# Tuning an antibody Fv against a Mesorhizobium plasmid stabilization protein

The target is a plasmid stabilization protein from an unclassified Mesorhizobium: MKTIILSVSAARDLDNLPADIREQVSEGLIAYAVTGSGDVKRLSGRDGYRLRIGRYRVIFDEDRATILAIYIGKRETTTYSRP

The starting binder is an antibody Fv: VH: EVQLVQSGAEVKKPGSSVKVSCKASGGTFSFYPISWVRQAPGQGLEWMGGILLLLDTANYAQKFQGRVTITADESTSTAYMELSSLRSEDTAVYYCARGMGALLKGIVSWGQGTLVTVSS VL: NFMLTQPHSVSESPGKTVTISCTRSSGSIGEGYVYWYQQRPGSAPTTVIYRNDNRPSGVPDRFSGSIDSSSNSASLTISGLKTEDEADYYCQSSDSSLTILVFGGGTKLTVL

The two are predicted to dock like this:
């Protein structure tokens, strides 16, 4: 089981989601941290991954013990940059 | 093609402080941790600490705890390392360094180094 | 915390193969990724291996990295040695909480 850490922006993203979506995203992220299960793809050209939860995506990086959620959105942005 | 460009060499007296800058270009500055690594003459590489802007925190090697402060200015994409209470054994080349991900794992880009000489 | 131990020096002839070891003192070598750095005299280090066995763009394929869990070590292997490979080589890993980086003591490679 891995520890989940939210970046400053990911914490804000999560708080701004509608309550039912926030619960769905949180449950999906926790399930990944516990079991390693989820719809995960590796990002191109850098360390990191995208976890899909319904219509939402968590951009994250990880190691053996830790998942760092970087940001959360309805669809992937083009990079880690935000508009 | 991340580039890390450091400030120039410094000569300091014992007991003073030094502040070295590291300007990053290429990529998103706040995404990547910036580490500081030093190398005394004829010696190996020694990690001093790093700043993780995504978590709003800095981590320090125990040896330097209390003497080193690492900060960053996102508007200028510049990290800083300040070492206080300088002694002659702090004479070294100081490098800034960056990895390829958001977690503190390792280094893929190195600054050119900044020589700090501490002498009376 | 843990230490990474490297041989102080190694030497080998041009065209031959050398292996530089990096042994972890406590915990498993597999708990963190291993990075390898080359430093020529008077120069900043450069990364020759990242995440155990990957080469950055521009690093010749005669450089390779490996992990051996049975000896709790990582290795940098350089085949087809060239005189330009004469340098200091450092391994590095991170702790499991990702709060610090740990460097090996370095290995001086002499190409005779």
């Amino acid at each position: 089981m891995k520890t989940i850490i939210l970046s400053v922006s990911a914490a804000r993203d999560l708080d701004n989601l509608p309550a039912d979506i926030r619960e769905q995203v949180s449950e999906g992220l926790i399930a990944y941290a516990v079991t390693g299960s989820g719809d995960v793809k590796r990002l191109s050209g850098r360390d990191g991954y995208r976890l899909r939860i319904g219509r939402y995506r968590v951009i994250f990086d990880e190691d053996r013990a830790t998942i760092l959620a970087i940001y959360i959105g309805k669809r992937e942005t083009t990079t880690y940059s935000r508009p | 093609e991340v580039q890390l460009v450091q400030s120039g060499a410094e000569v300091k007296k014992p007991g003073s402080s030094v502040k070295v800058s590291c300007k990053a270009s290429g990529g998103t500055f706040s995404f990547y941790p910036i580490s500081w690594v030093r190398q005394a003459p004829g010696q190996g590489l020694e990690w001093m600490g790093g700043i993780l802007l995504l978590l709003d925190t800095a981590n320090y090697a125990q040896k330097f705890q209390g003497r080193v402060t690492i900060t960053a200015d996102e508007s200028t994409s510049t990290a800083y390392m300040e070492l206080s209470s300088l002694r002659s054994e702090d004479t070294a080349v100081y490098y800034c360094a960056r990895g390829m991900g958001a977690l503190l794992k390792g280094i893929v880009s190195w600054g050119q180094g900044t020589l700090v000489t501490v002498s009376s | 915390n843990f230490m990474l131990t490297q041989p102080h020096s190694v030497s080998e002839s041009p065209g031959k193969t050398v292996t530089i070891s990096c042994t972890r003192s406590s915990g498993s070598i597999g708990e963190g990724y291993v990075y390898w750095y080359q430093q020529r005299p008077g120069s900043a280090p450069t990364t020759v291996i990242y995440r155990n066995d990957n080469r950055p763009s521009g690093v010749p394929d005669r450089f390779s990295g490996s992990i051996d869990s049975s000896s709790n070590s990582a290795s940098l292997t350089i085949s087809g040695l060239k005189t330009e490979d004469e340098a200091d080589y450092y391994c590095q890993s991170s702790d499991s909480s990702l709060t610090i980086l740990v460097f090996g003591g370095g290995t001086k490679l002499t190409v005779l």

Binder residues carry the prefix H: or L: for the heavy or light chain, and target residues have none. Numbering runs sequentially along each chain and follows no antibody scheme.

The site combines a hydrophobic strand surface, at Leu68 and Ile70, with the acidic residues Asp47, Asp61, Glu62 and Asp63. At the start, H:Phe31, H:Leu54 and H:Leu55 cover the hydrophobic part, CDR-H3 meets the acids, and the light chain reaches Asp63 and Arg64. However plausible they look, all structures and binding effects here are computed, not measured.

1. L:S96Y scores below the starting design. In CDR-L3, L:Ser96 only grazes Asp63 and Ala65, and with tyrosine there the binder cannot be placed reliably. A large ring may be hard to fit beside this target loop.

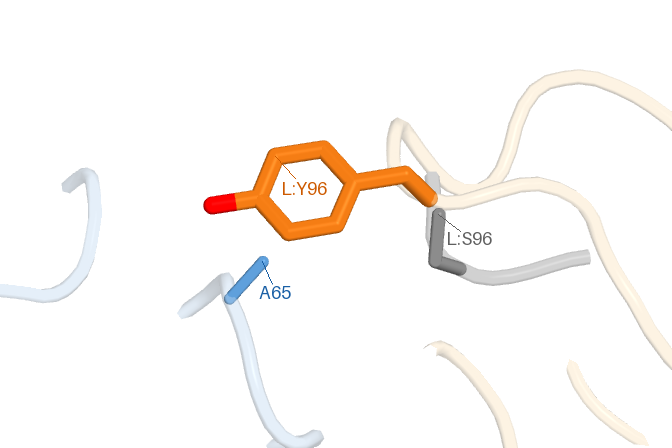
L:S96Y beside target Ala65, with the old side chain in gray, the new one in orange and the target in blue. Here and below, any dashes link polar atoms that lie close in one sampled model; a bond that most other predictions lack is treated as absent in the text.

2. H:Y32N is predicted to weaken binding greatly. H:Tyr32, in CDR-H1, makes only glancing contact with Arg46, yet the asparagine variant has no dependable binding mode. So light a contact does not explain so large a loss.

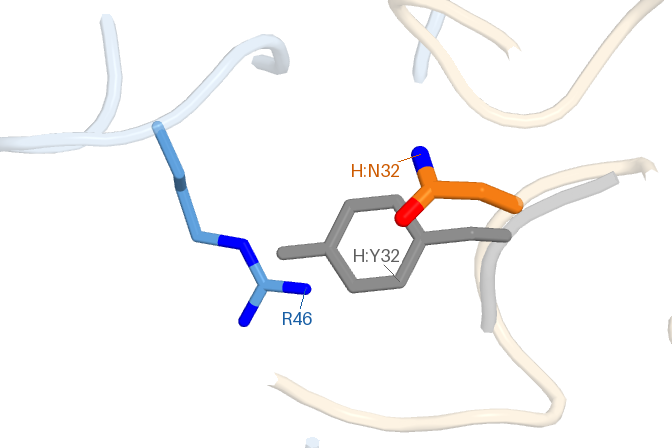
H:Y32N with target Arg46.

3. H:T28L is predicted to be harmless, scoring about level with the start. This CDR-H1 threonine brushes Ser81, whereas leucine rests against Tyr80, and L:Tyr33 picks up a contact with Asp63. The added contacts bring no clear benefit, so the starting design remains the current lead.

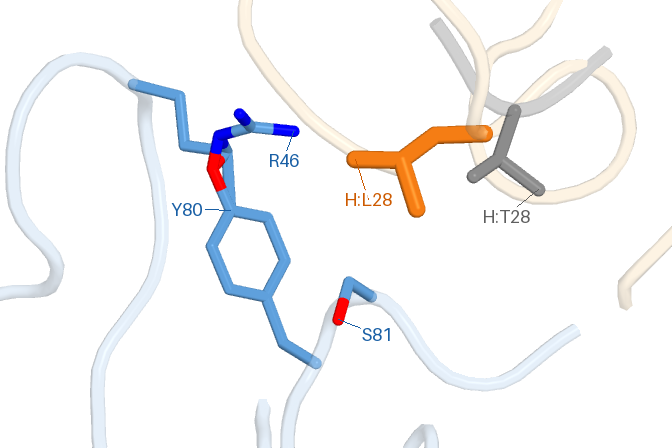
H:T28L near target Arg46, Tyr80 and Ser81.

4. With H:L103R, computed binding goes down. H:Leu103, in CDR-H3, lies against Asp61, Glu62 and Leu68, and the arginine variant yields no trustworthy complex. Acidic neighbors might seem to invite a positive charge, but a compact nonpolar group probably fits better against Leu68.

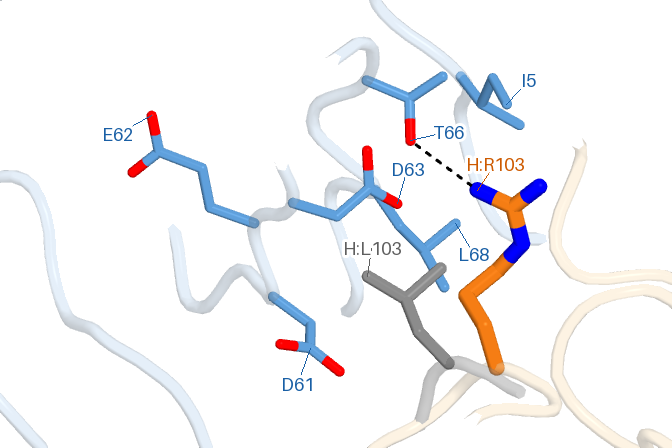
H:L103R among target Asp61, Glu62, Asp63 and Leu68.

5. H:G101D scores far below the current lead. H:Gly101 sits in CDR-H3, just within reach of Asp47 and Asp61, and the mutant's placement is uncertain. Aspartate adds a side chain where there may be little room, and its charge could also repel both acids.

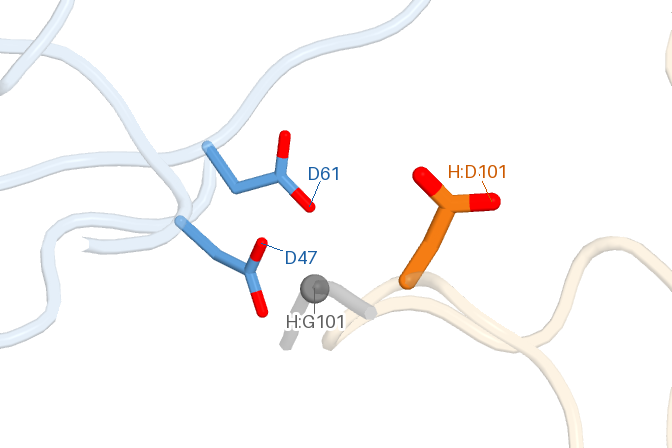
H:G101D with target Asp47 and Asp61.

6. H:L54D is predicted to be very harmful. In CDR-H2, H:Leu54 forms a backbone-to-backbone hydrogen bond with Val8 and leans on Ile70. No convincing arrangement emerges with aspartate. It could in principle make the same backbone bond, so the likelier problem is a charge against a hydrophobic surface.

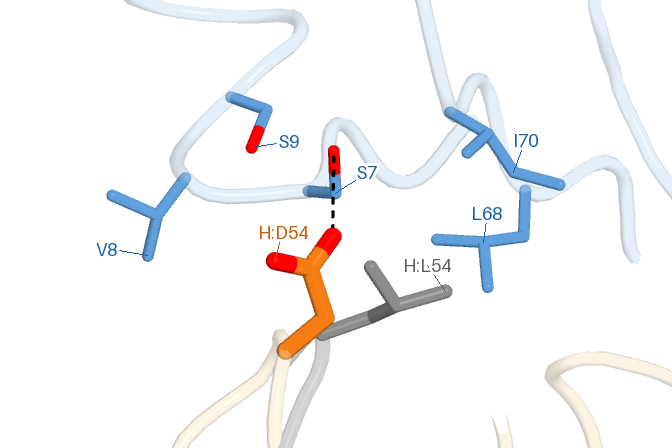
H:L54D near target Val8, Leu68 and Ile70.

7. H:F31Y is predicted to strengthen binding and becomes the current lead. The CDR-H1 ring keeps its contacts with Ile70 and Tyr80, and now also meets Arg46 and hydrogen-bonds to the backbone of Asp47. Tyrosine seems to suit this border between nonpolar and polar surface, preserving the ring while adding a hydroxyl.

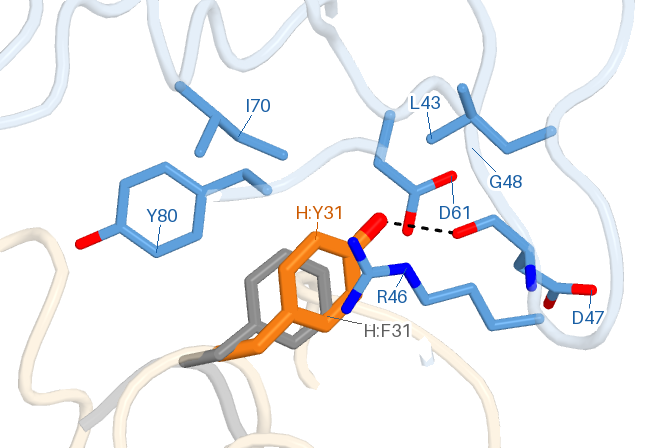
H:F31Y among target Arg46, Asp47, Ile70 and Tyr80.

8. H:Y31N sends computed binding sharply down. Tyrosine here touches Arg46, Ile70 and Tyr80 and bonds to Asp47, while asparagine leaves the complex poorly defined. Asparagine can form hydrogen bonds too, so the three residues tried suggest that the ring is the foundation and the hydroxyl a bonus.

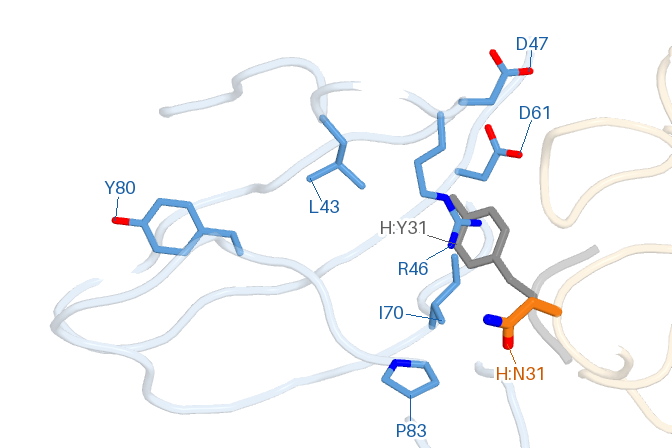
H:Y31N with target Arg46, Asp47, Ile70 and Tyr80.

9. H:K105R is predicted to weaken binding severely. H:Lys105, in CDR-H3, forms salt bridges with Asp47 and Asp61, hydrogen-bonds to the Glu62 backbone and touches Asp63. Arginine keeps the charge but gives no reliable structure for the complex. Its broad, flat tip may not fit where lysine's small amino group serves several partners.

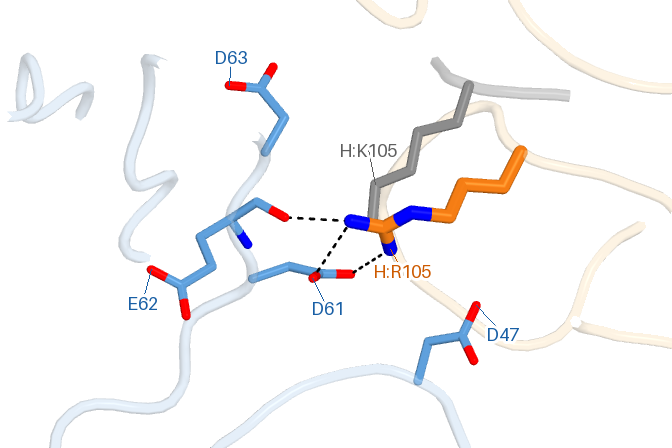
H:K105R beside target Asp47, Asp61, Glu62 and Asp63.

10. L:T99R scores above the current lead and is carried forward, giving H:F31Y + L:T99R. The CDR-L3 threonine has no lasting target contact, but the longer arginine reaches Asp63 for a salt bridge and Thr66 for a hydrogen bond. The binder also shifts: H:Leu54 meets Leu68, H:Leu55 meets Ile5, and L:Tyr33 bonds to Tyr49. In exchange, H:Tyr31 loses its Arg46 contact and its Asp47 bond, and H:Leu54 loses its bond to Val8. The gain may reflect the new charge pair, the repositioning or both.

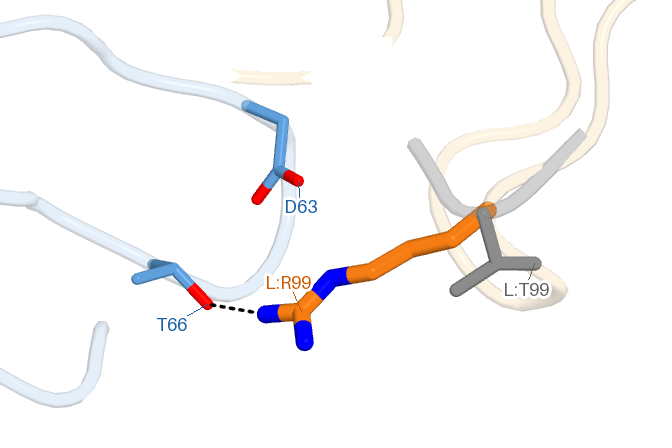
L:T99R with target Asp63 and Thr66, the old binder overlaid on the new pose.

11. L:N52D is predicted to be harmful. The CDR-L2 asparagine has no stable partner on the target, while aspartate forms a salt bridge with Arg64. The binder moves, restoring the bonds from H:Tyr31 to Asp47 and H:Leu54 to Val8, and adding one from H:Tyr32 to Asp47. Packing is lost between H:Tyr32 and Arg46, H:Leu54 and Leu68, and H:Met100 and Asp47. The new polar bonds apparently do not repay those losses.

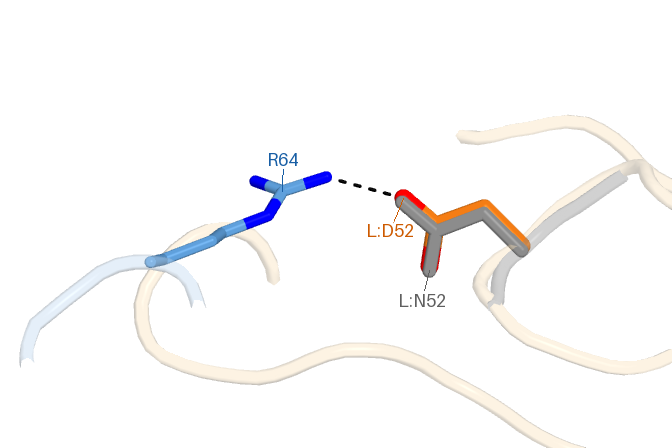
L:N52D with target Arg64, the old binder overlaid on the new pose.

12. With H:L103H, computed binding goes down steeply. In the current lead, H:Leu103 bonds to Asp61 through its backbone and nestles against Asp61, Glu62, Asp63 and Leu68. The histidine variant cannot be positioned with confidence. A rigid, polar ring is probably a poor substitute for leucine's branched hydrocarbon.

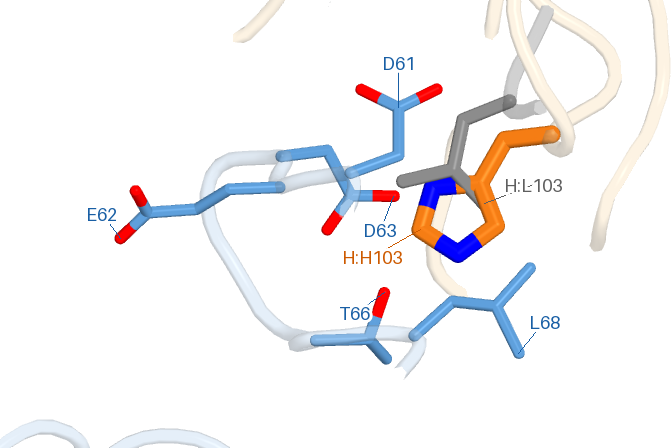
H:L103H among target Asp61, Glu62, Asp63, Thr66 and Leu68.

13. H:L103R, this time made in H:F31Y + L:T99R, scores far below the current lead. As in candidate 4, replacing the leucine that lies between the acidic stretch and Leu68 leaves no credible binding mode. Together with histidine, this points to a need for nonpolar shape at this position.

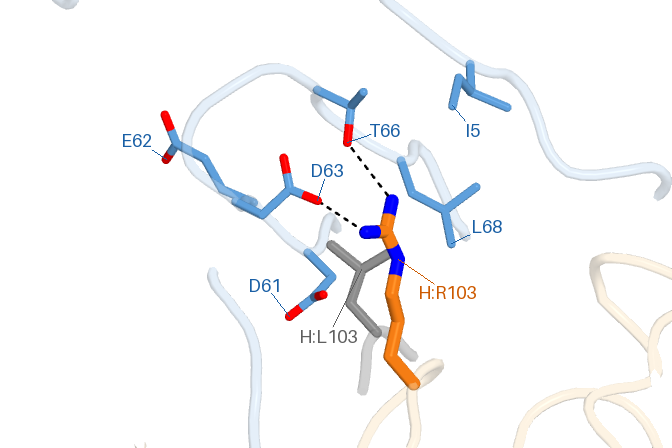
H:L103R near target Ile5, Asp61, Glu62, Asp63 and Leu68.

14. H:Y32T leaves computed binding about unchanged and is not kept. H:Tyr32 by now lies against Arg46 and Tyr80, while threonine makes no persistent contact, so the ring looks dispensable in this design. Asparagine fares far worse in candidate 2, but on a different background, and the contacts do not explain the difference.

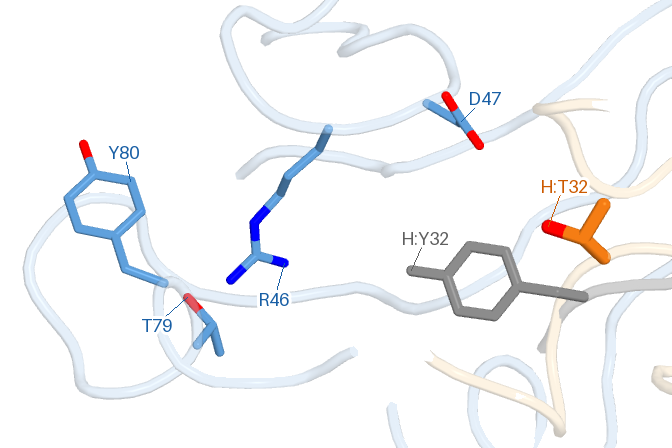
H:Y32T with target Arg46, Asp47, Thr79 and Tyr80.

15. H:G101R is predicted to be strongly harmful. Glycine only skims Asp47, Asp61 and Tyr80. Arginine presses against Asp47, Asp61 and Ile70, but brings its positive charge close to Arg46. Elsewhere, H:Tyr31 loses Tyr80, H:Tyr32 loses Arg46, and L:Tyr35 loses a hydrogen bond to Asp47. Since both charges fare badly here, lack of space is the simplest inference, perhaps compounded by repulsion in each case.

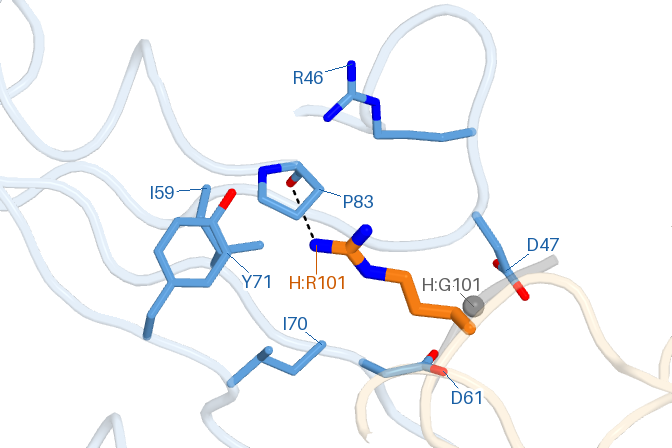
H:G101R among target Arg46, Asp47, Asp61 and Ile70.

16. With H:M100D, computed binding goes up, and the mutation is kept. The CDR-H3 methionine lies against Arg46 and Asp47 and shares a backbone hydrogen bond with Asp47, whereas aspartate has only a faint contact with Asp61. The binder shifts, and H:Tyr31 regains its bond to the Asp47 backbone and settles against Asp47 and Pro83. Contacts disappear between H:Tyr31 and Tyr80, H:Tyr32 and Arg46, and H:Leu54 and Leu68. The aspartate's own contacts do not explain the gain, which may come from this repositioning.

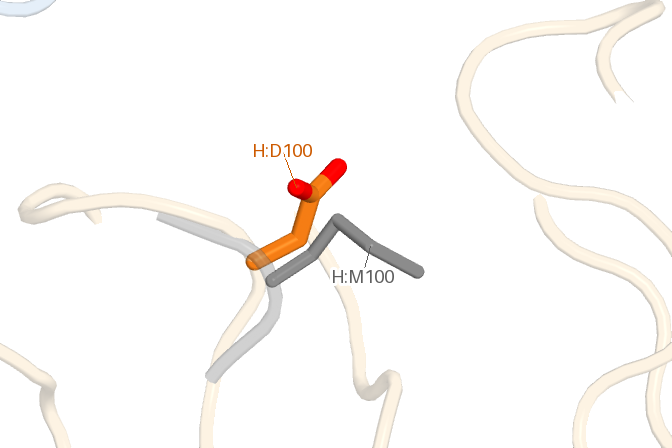
H:M100D, with the old binder overlaid on the new pose and no target residue close enough to draw.

The best design overall is H:F31Y + L:T99R + H:M100D: VH: EVQLVQSGAEVKKPGSSVKVSCKASGGTFSYYPISWVRQAPGQGLEWMGGILLLLDTANYAQKFQGRVTITADESTSTAYMELSSLRSEDTAVYYCARGDGALLKGIVSWGQGTLVTVSS VL: NFMLTQPHSVSESPGKTVTISCTRSSGSIGEGYVYWYQQRPGSAPTTVIYRNDNRPSGVPDRFSGSIDSSSNSASLTISGLKTEDEADYYCQSSDSSLRILVFGGGTKLTVL

It scores far above the start, and its interface is predicted with confidence.

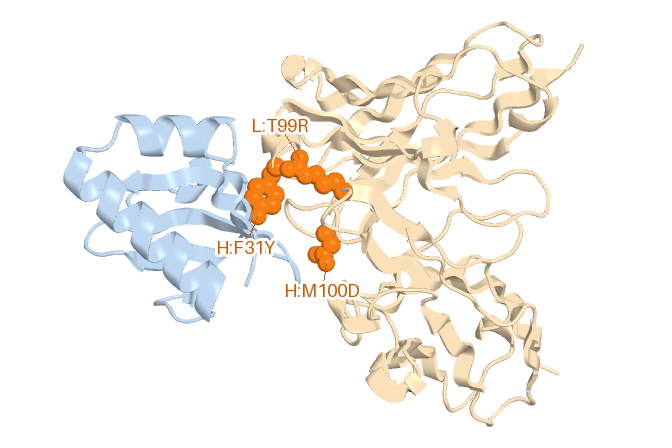
The final complex, with the target in pale blue, the binder in pale orange and the side chains of H:F31Y + L:T99R + H:M100D as orange spheres.

What does this target want from a binder? Over its hydrophobic strands, the predictions favor nonpolar side chains: H:Leu54 on Ile70, with a backbone bond to Val8, H:Leu55 on Ile5 and Leu68, and H:Leu103 between Leu68 and the acidic stretch. At H:31 they favor an aromatic ring, preferably tyrosine, which covers Ile70 and Pro83 while bonding to the Asp47 backbone.

On the acidic side, the modelled interface centers on Asp61, held by the backbones of H:Ala102 and H:Leu103 and by a salt bridge from H:Lys105. L:Gly30, L:Tyr33 and L:Ser96 engage the loop at Asp63 and Arg64. Arginine at L:99 and aspartate at H:100 are each predicted to be helpful when introduced, though neither is among the main contacts of the final complex.

The predictions argue against adding charge merely because an opposite charge is nearby, as with arginine at H:101 or H:103 and aspartate at L:52. They also disfavor aspartate at H:54, histidine at H:103, asparagine at H:31 or H:32, and tyrosine at L:96. They favor keeping glycine at H:101 and lysine at H:105, where even arginine is a poor replacement.